# Designing a minibinder against TcrX

The target is the putative transcriptional regulatory protein TcrX from Planctomycetes bacterium Pla133. Its binding site mixes methionine, leucine and isoleucine side chains with glutamates, arginines and an exposed loop. The chemical problem is to cover the nonpolar surface while accommodating the charges and backbone groups around it.

Target sequence: MLCSSGKEAPSASLEEIAMNAESDGGLGLIFVVDDEPMICELAVMALGRKGYQVEVASSVPEALERFKLLSSRLAAVIVDKNLPGSNGIDLIDTFRLTVPDLPALLISGELMTGDGSFTGPTAVVGKPFRLEELSATLAEVIARRGR

Starting binder, 90 residues: PSEEEERRPLTERERRLLEKAVEEGIRYLEEGFDLEAFRNLKEISESEEIPRRYLREYLQIGFRGLMEPDQREESIEELREFMRRIREEQ

Modelled complex:
């Protein structure tokens, strides 16, 4: 579910927009990179309900292209550690060439110890995960930006 | 689906498939395996075998339990009640 398209209001579109927005994005824009469609769909729904705007990419090439357009607006990225033919940590490092203090949340099925190899605000959420853990960890890593 | 298809009782096969999905969904919600719970809901929503009224009820309760943590325990109990109903329907 890439963007449940917020349907435009009917004939009185300005009034419909003022009446309600499905997601206003008040907490910021999150970019999720995961080749598993279910994770992307879940993130859009869950984080959208929390008040984030969410963009997704399902591959590294797509992520690099979209990042060019999104980078100045991102509050954080969420990246799966295991991407086809690539490592999510490397992708985060690449994003940080452009936005050095970009908050990042890494989703990993492997035990991750804080070995200190990360160059900016980073948090790790293990699989399986709870949505409460995902959202709380995301908020925490965002709060660390610029500190 | 037609109204007649929606109103008929479950066949034994349909009941078994739905029971399995609901049992797994409850377990995933209890264990906090939220991705797996979501996958369970999505996969059953695409079923062409189970009458839509049963899927709709499962999806409504299960999705609430997944997305509303404060209502998770209540949703799990509703799913158990749903399980009892479909088991007794025969």
């Amino acid at each position: 579910m890439l963007c449940s398209s917020g349907k435009e209001a009917p004939s009185a579109s300005l009034e419909e927009i003022a009446m309600n927005a499905e997601s206003d994005g008040g907490l910021g824009l999150i970019f999720v990179v995961d080749d598993e469609p279910m994770i992307c769909e879940l993130a859009v729904m869950a984080l959208g309900r929390k008040g984030y705007q969410v963009e997704v990419a399902s591959s590294v090439p797509e992520a690099l292209e979209r990042f060019k357009l999104l980078s100045s607006r991102l509050a954080a990225v969420i990246v799966d550690k295991n991407l086809p033919g690539s490592n999510g940590i490397d992708l985060i490092d690449t994003f940080r060439l452009t936005v050095p203090d970009l908050p990042a949340l890494l989703i990993s099925g492997e035990l991750m110890t804080g070995d200190g190899s990360f160059t900016g605000p980073t948090a790790v959420v293990g699989k399986p995960f709870r949505l409460e853990e995902l959202s709380a960890t995301l908020a925490e890593v965002i709060a660390r930006r610029g500190r | 689906p037609s109204e007649e298809e929606e109103r008929r009782p479950l066949t034994e096969r349909e009941r078994r498939l739905l029971e399995k999905a609901v049992e797994e969904g409850i377990r995933y919600l209890e264990e906090g395996f939220d991705l797996e719970a979501f996958r369970n809901l999505k996969e059953i929503s695409e079923s062409e075998e189970i009458p839509r009224r049963y899927l709709r009820e499962y999806l409504q309760i299960g999705f609430r339990g997944l997305m509303e943590p404060d209502q998770r325990e209540e949703s799990i109990e509703e799913l158990r009640e749903f399980m009892r109903r479909i088991r007794e329907e025969q």

All structures and binding outcomes here are in silico predictions from a model of the interface, not measurements. Each design mutates the current lead, the best binder so far, and is compared with it. The starting binder is the first lead.

## Design 1: L66F

The L66F variant's predicted affinity sinks far below that of the current lead. Leu66, in the binder's third helix, packs against target Leu131, but with phenylalanine there the model finds no reliable binding arrangement. Both residues are hydrophobic, so the larger, rigid ring may simply fit poorly. Leucine stays.

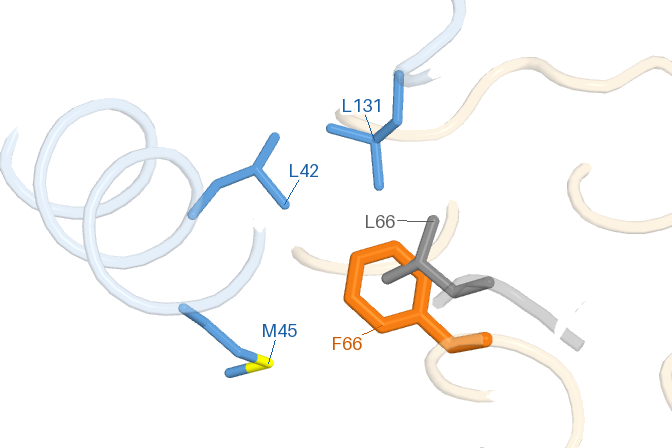
L66F near target Leu42, Met45 and Leu131, with the old side chain gray, the new one orange and target residues blue. Each close-up shows one of several predicted models, with close polar atoms joined by dashes; only those that persist from model to model count as bonds in the text.

## Design 2: K42Y

Per the model, K42Y probably leaves recognition of the target about the same. Lys42, in the binder's second helix, lies against target Met38 and forms a salt bridge with target Glu41. Tyrosine gives up the bridge, keeps Met38 and reaches target Pro10 and Leu14. The added packing plausibly offsets the lost charge pair, and the lead is unchanged.

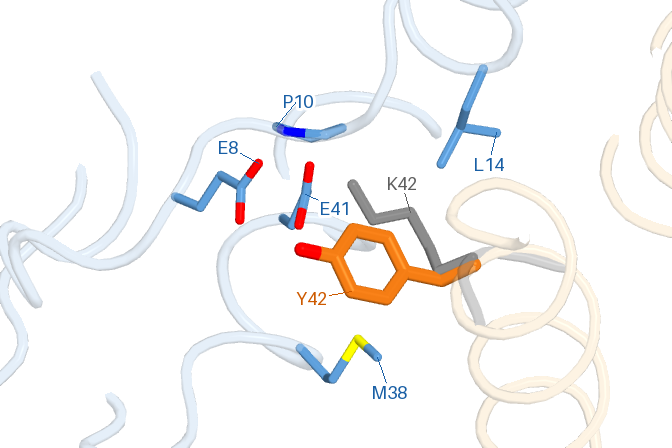
K42Y with target Pro10, Leu14, Met38 and Glu41, the old binder laid onto the new pose.

## Design 3: G32M/L35V

The predicted effect of G32M/L35V on binding is an improvement. Binder Gly32, in a loop, only grazes target Phe129 and Arg130, whereas methionine rests against Arg130. In the second helix, shortening Leu35 to valine preserves contact with target Met38 and Ile39 and trades Leu42 for Phe129. The packing of binder Lys42 also moves from target Met38 to Glu41.

The compact valine may suit this hydrophobic patch, although the comparison cannot separate the two mutations. This design becomes the current lead.

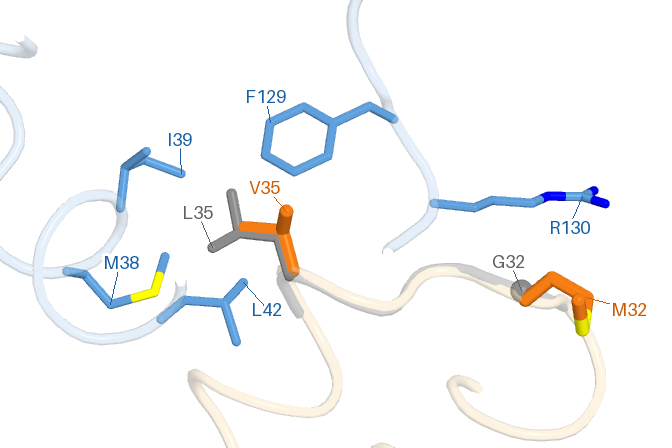
G32M/L35V with target Met38, Ile39, Leu42, Phe129 and Arg130, the old binder laid onto the new pose.

## Design 4: M32G/P69E

Relative to the current lead, M32G/P69E is predicted to strengthen association with the target. Binder position 32 reverts to glycine and only brushes the target loop. In the loop after the binder's third helix, Glu69 retains proline's contact with target Glu132 and adds a salt bridge to target Arg130. Binder Asp34 gains a main-chain hydrogen bond with target Phe129, while binder Phe33 and Lys42 pick up target Pro128 and Met38, respectively.

Either the new charge pair or a better-seated loop could account for the gain. This design takes the lead, carrying L35V and P69E forward.

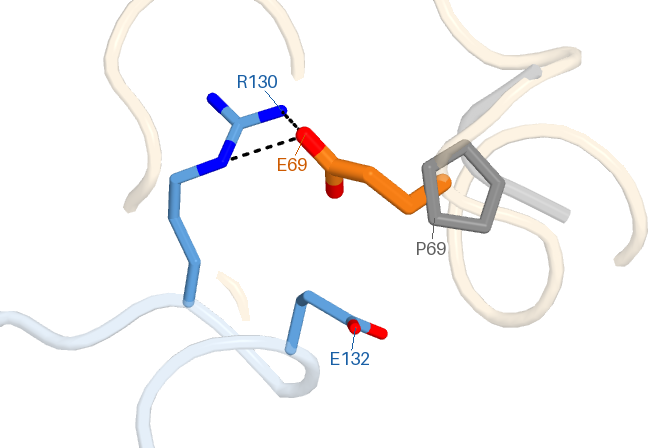
P69E with target Arg130 and Glu132.

## Design 5: D34S/F38A

In the D34S/F38A variant, predicted recognition of the target is poorer than in the current lead. Both positions lie in the binder's second helix. Ser34 preserves aspartate's hydrogen bonds to the backbone of target Phe129 and Leu131. Binder Phe38 spans target Met38, Glu41, Leu42 and Met45, but alanine reaches only Met38 and Leu42. Binder Glu69 also loses its salt bridge.

Removing the ring is a likely cost, though serine may contribute. Neither mutation is kept.

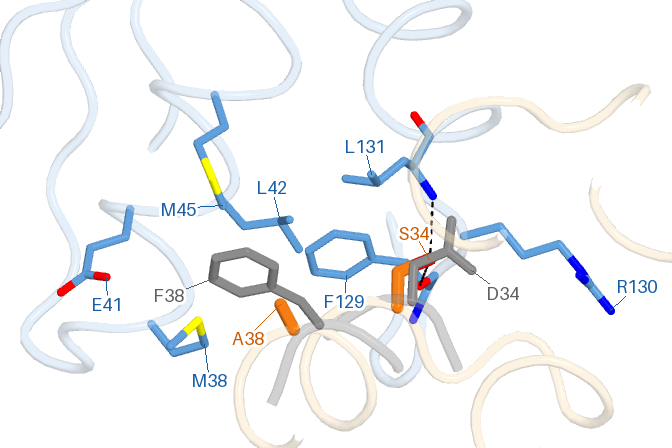
D34S/F38A with target Met38, Glu41, Leu42, Met45, Phe129, Arg130 and Leu131.

## Design 6: L59F/R72T

The L59F/R72T variant's modelled affinity falls far below the current lead's. Leu59, in the binder's third helix, contacts target Ile17. Arg72, in the fourth, lies against target Arg130 despite their shared positive charge. Neither replacement holds a consistent contact. The binder shifts, losing both its main-chain bond to target Phe129 and its Gln60 contact with target Ile17.

Any relief of charge repulsion seems outweighed by the disrupted fit, and the pair is discarded.

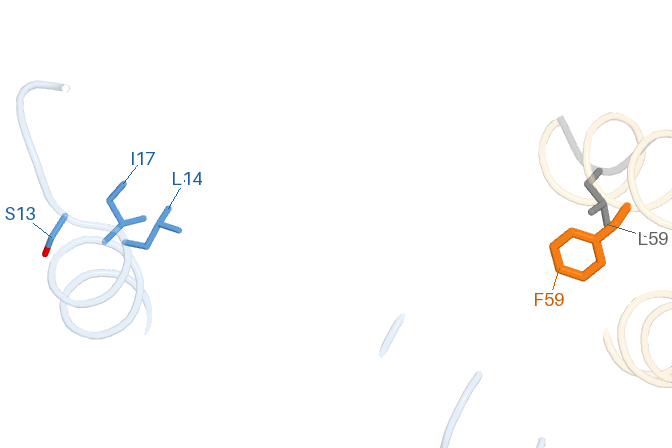
L59F with target Ser13, Leu14 and Ile17.

## Design 7: R39W

Per the model, R39W probably impairs recognition of the target severely. Arg39, in the binder's second helix, packs against target Met38, and tryptophan does the same. The contacts therefore do not explain the loss, and arginine is retained.

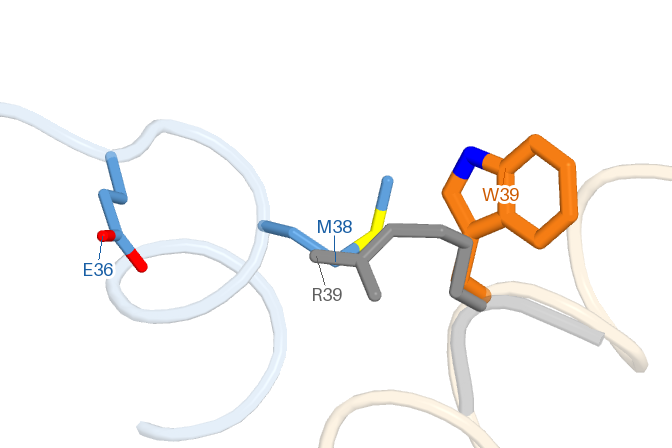
R39W with target Glu36 and Met38.

## Design 8: L66A

The computed effect of L66A on binding is a large reduction. Alanine removes most of the binder side chain that meets target Leu131, and no dependable complex emerges. Since phenylalanine also fares badly here, the position appears to require a particular size and shape, which the retained leucine supplies.

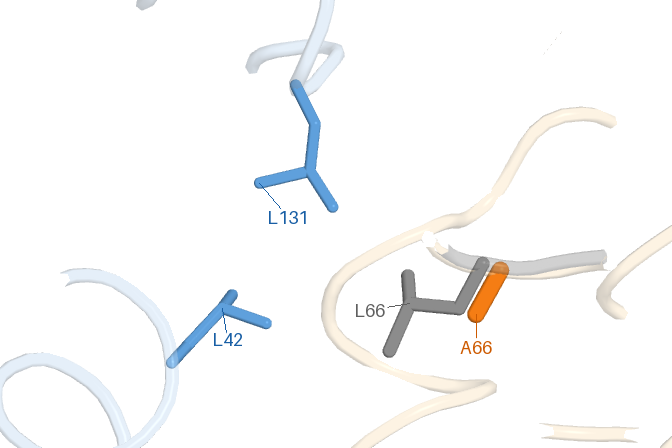
L66A with target Leu42 and Leu131.

## Design 9: F33Y/F38V

Relative to the current lead, F33Y/F38V is expected to weaken association greatly. Tyr33, in the binder's loop, keeps phenylalanine's contact with target Pro128. Binder Val38, like alanine before it, reaches target Met38 and Leu42 but misses Glu41 and Met45. Suspicion again falls on the missing ring at position 38, although an effect of the tyrosine hydroxyl cannot be excluded. The lead stands.

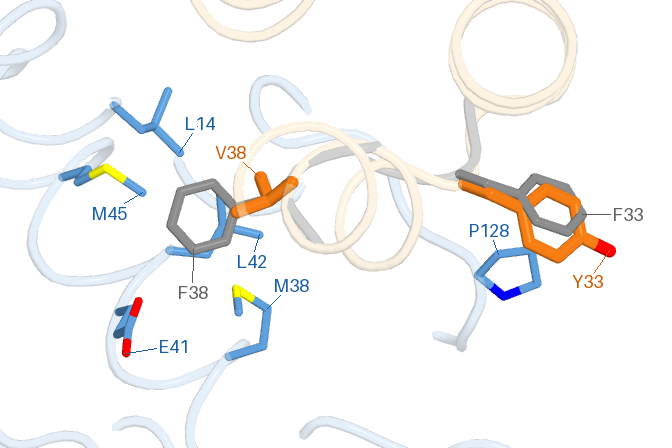
F33Y/F38V with target Met38, Glu41, Leu42, Met45 and Pro128.

## Design 10: G32N

In the G32N variant, modelled recognition is far poorer than in the current lead. Asparagine packs against target Arg130, which glycine hardly reaches, but binder Asp34 loses its main-chain bond to target Phe129. That bond was also absent with Met32, suggesting that a side chain here hinders close backbone pairing. Methionine did appear in an improved design, but alongside L35V. Glycine stays.

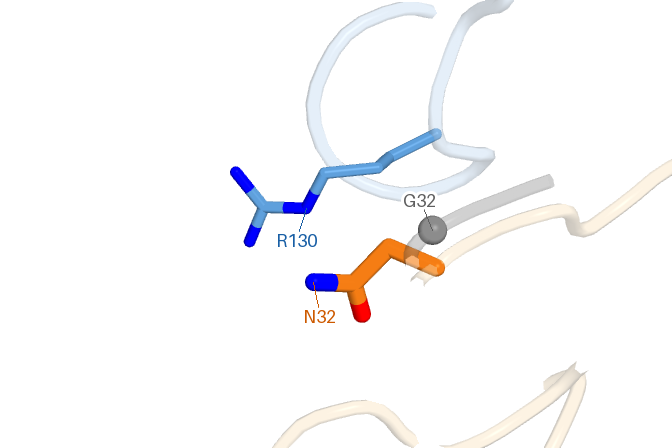
G32N with target Arg130.

## Design 11: L29I/E68V

The L29I/E68V variant's predicted affinity drops well below the current lead's. Position 29, in the binder's first helix, makes only glancing contact with target Arg130 as either residue. Binder Glu68, in a loop, forms a salt bridge with target Arg49 that valine cannot replace. Binder Met67 also slips from target Arg49 toward Leu42, and binder Glu69 loses its bridge to target Arg130.

Losing these charge pairs is a plausible cause, though L29I is not tested alone. Both mutations are dropped.

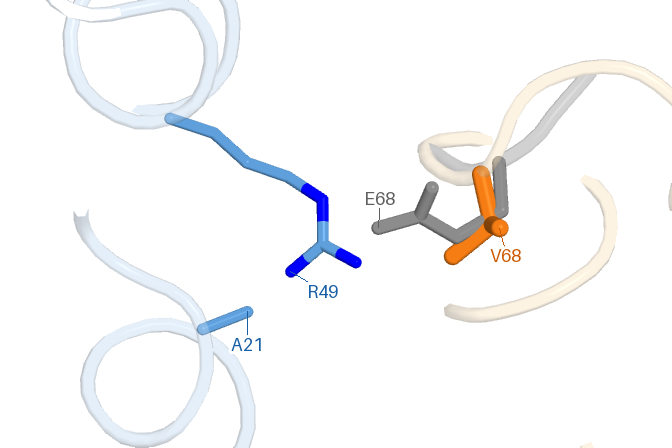
E68V with target Ala21 and Arg49.

## Design 12: D34Q/K42W

Per the model, D34Q/K42W probably damages recognition severely. In the lead, binder Asp34 hydrogen-bonds to the target's loop backbone, and binder Lys42 meets target Leu14, Met38 and Glu41. The variant has no trustworthy bound structure. Glutamine may be too long for the loop, or tryptophan too bulky where tyrosine was tolerated. Neither is adopted.

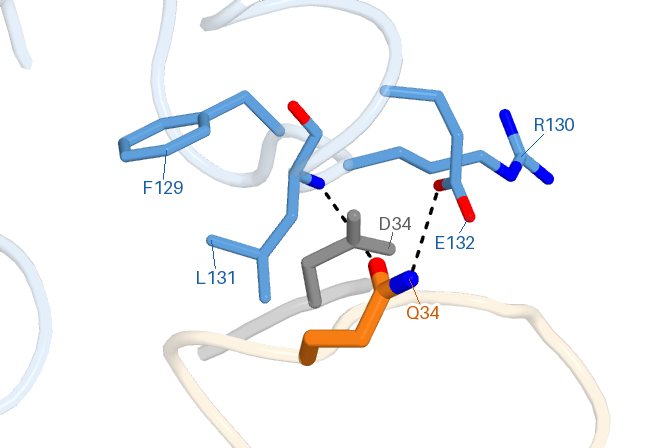
D34Q with target Phe129, Arg130, Leu131 and Glu132.

## Design 13: F38I

The predicted effect of F38I on binding is a steep reduction. Binder Ile38 still touches target Met38, Leu42 and Met45, and trades Glu41 for Leu14. This single mutation shows that reaching similar neighbors is not enough. Together with the alanine and valine variants, it suggests that the broad, flat ring covers this helical surface better than an aliphatic group. Phenylalanine remains.

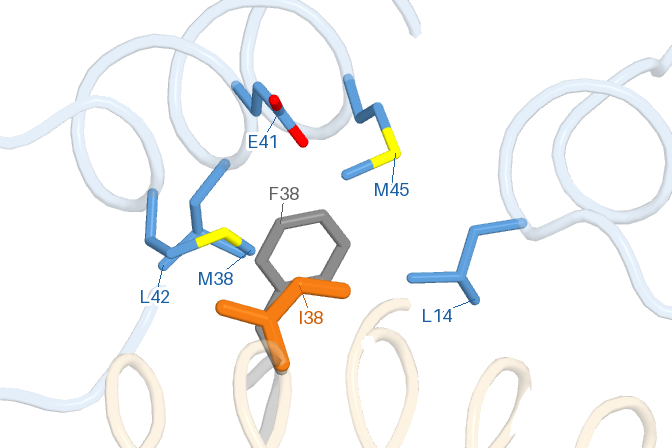
F38I with target Leu14, Met38, Glu41, Leu42 and Met45.

## Design 14: G32W/S45H

Relative to the current lead, G32W/S45H is predicted to weaken association sharply. Binder Gly32 skims the target loop, while Ser45, in the binder's second helix, skims target Ser11 and Leu14. With rings at both positions, the model cannot place the binder with confidence. Crowding at either site is possible, and the small residues are kept.

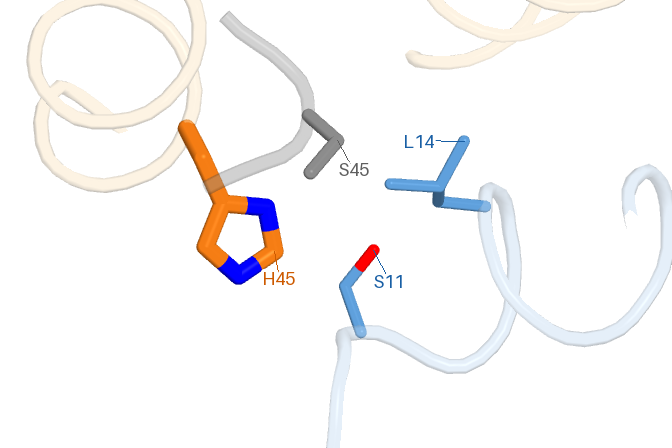
S45H with target Ser11 and Leu14, the variant laid onto the earlier design's pose.

## Design 15: R39V/K42N

In the R39V/K42N variant, computed recognition is much poorer than in the current lead. The binder's Arg39 and Lys42 both lie against target Met38, and the lysine pairs with target Glu41. Their shorter replacements yield no convincing complex. Because Tyr42 managed without the salt bridge, lost packing or the change at position 39 may matter more than that bridge. The lead is unchanged.

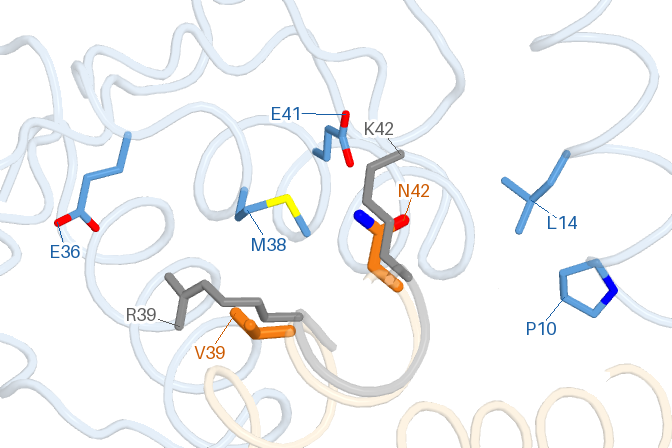
R39V/K42N with target Pro10, Leu14, Glu36, Met38 and Glu41.

## Design 16: S45P

The S45P variant's expected affinity lies far below the current lead's. Serine's light contact with target Ser11 and Leu14 disappears, as does the contact between binder Gln60 and target Ile17. Proline lacks the amide hydrogen used in helical hydrogen bonding, so it may distort the binder's second helix. Serine is retained.

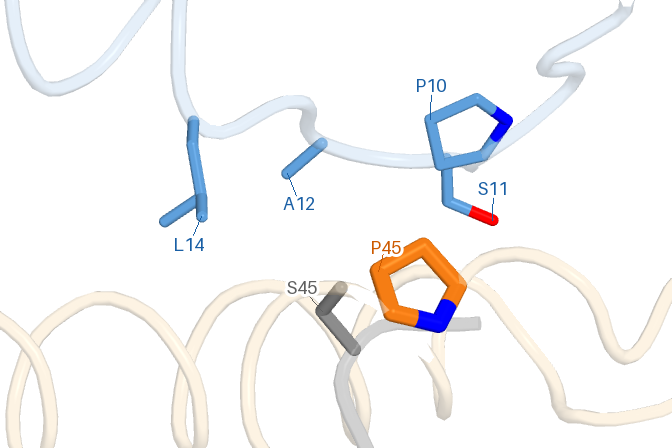
S45P with target Pro10, Ser11, Ala12 and Leu14.

## Design 17: F33N

Per the model, F33N probably enhances recognition of the target. The binder's loop residue packs against target Pro128 both before and after, so the contacts offer no explanation. Asparagine readily adopts turn conformations and may suit this loop better than an aromatic residue. This design becomes the current lead.

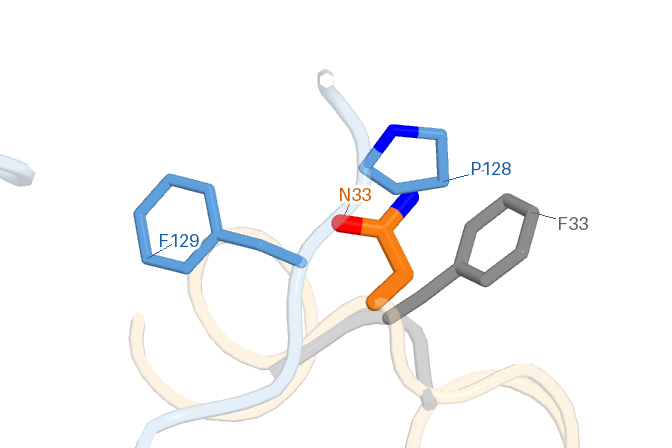
F33N with target Pro128 and Phe129.

## Design 18: R72Q

The modelled effect of R72Q on binding is a large reduction. Glutamine replaces a like-charge contact with a hydrogen bond to target Arg130, which looks favorable in isolation. However, binder Glu69 loses its salt bridge to that arginine, and both it and binder Asp70 now sit close to the negative target Glu132.

Those two glutamates also approach each other in the design containing R72T, suggesting that binder Arg72 helps organize this cluster of charges. Arginine stays.

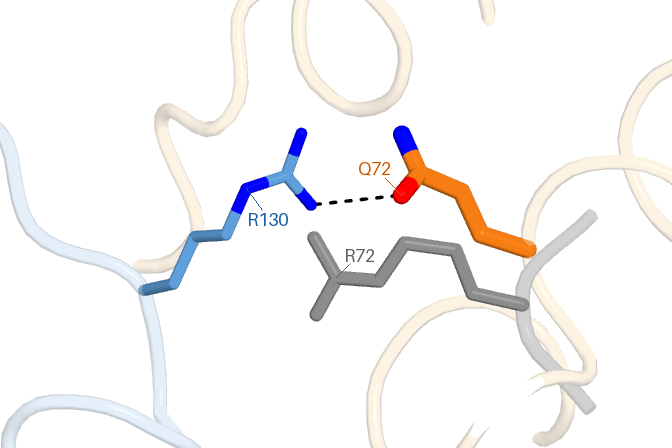
R72Q with target Arg130.

## The final design

The best binder is design 17, which carries F33N, L35V and P69E. Its interface is modelled with confidence, and its predicted binding is far better than that of the starting binder.

Final sequence: PSEEEERRPLTERERRLLEKAVEEGIRYLEEGNDVEAFRNLKEISESEEIPRRYLREYLQIGFRGLMEEDQREESIEELREFMRRIREEQ

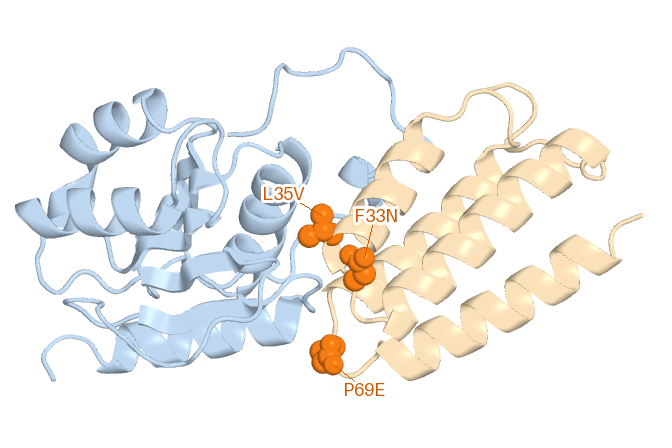
The final complex, with the target pale blue, the binder pale orange and side chains that differ from the start as orange spheres.

## What this target wants from a binder

The predictions favor a hydrophobic center with closely matched shapes. Binder position 38 prefers phenylalanine over the target's Met38, Leu42 and Met45, and position 66 prefers leucine against target Leu131. Binder Val35 meets target Ile39 and Phe129. Binder Leu59, Phe63 and Met67 extend the packing across target Ile17, Met45 and Ala46, although their individual contributions are untested.

Along the target loop from Pro128 to Leu131, the model favors close backbone pairing by the binder's Gly32 and Asp34, with Asn33 between them.

At the rim, the favored design pairs binder Glu68, Glu69, Arg56 and Lys42 with target Arg49, Arg130, Glu16 and Glu41, respectively. Tyrosine can stand in for the lysine, while binder positions 39 and 72 fare best as arginine.

The predictions argue against resizing binder Leu66, replacing Phe38 with an aliphatic residue, adding a side chain at position 32 or placing proline at position 45. They also caution against removing an apparently repulsive charge without considering its neighbors.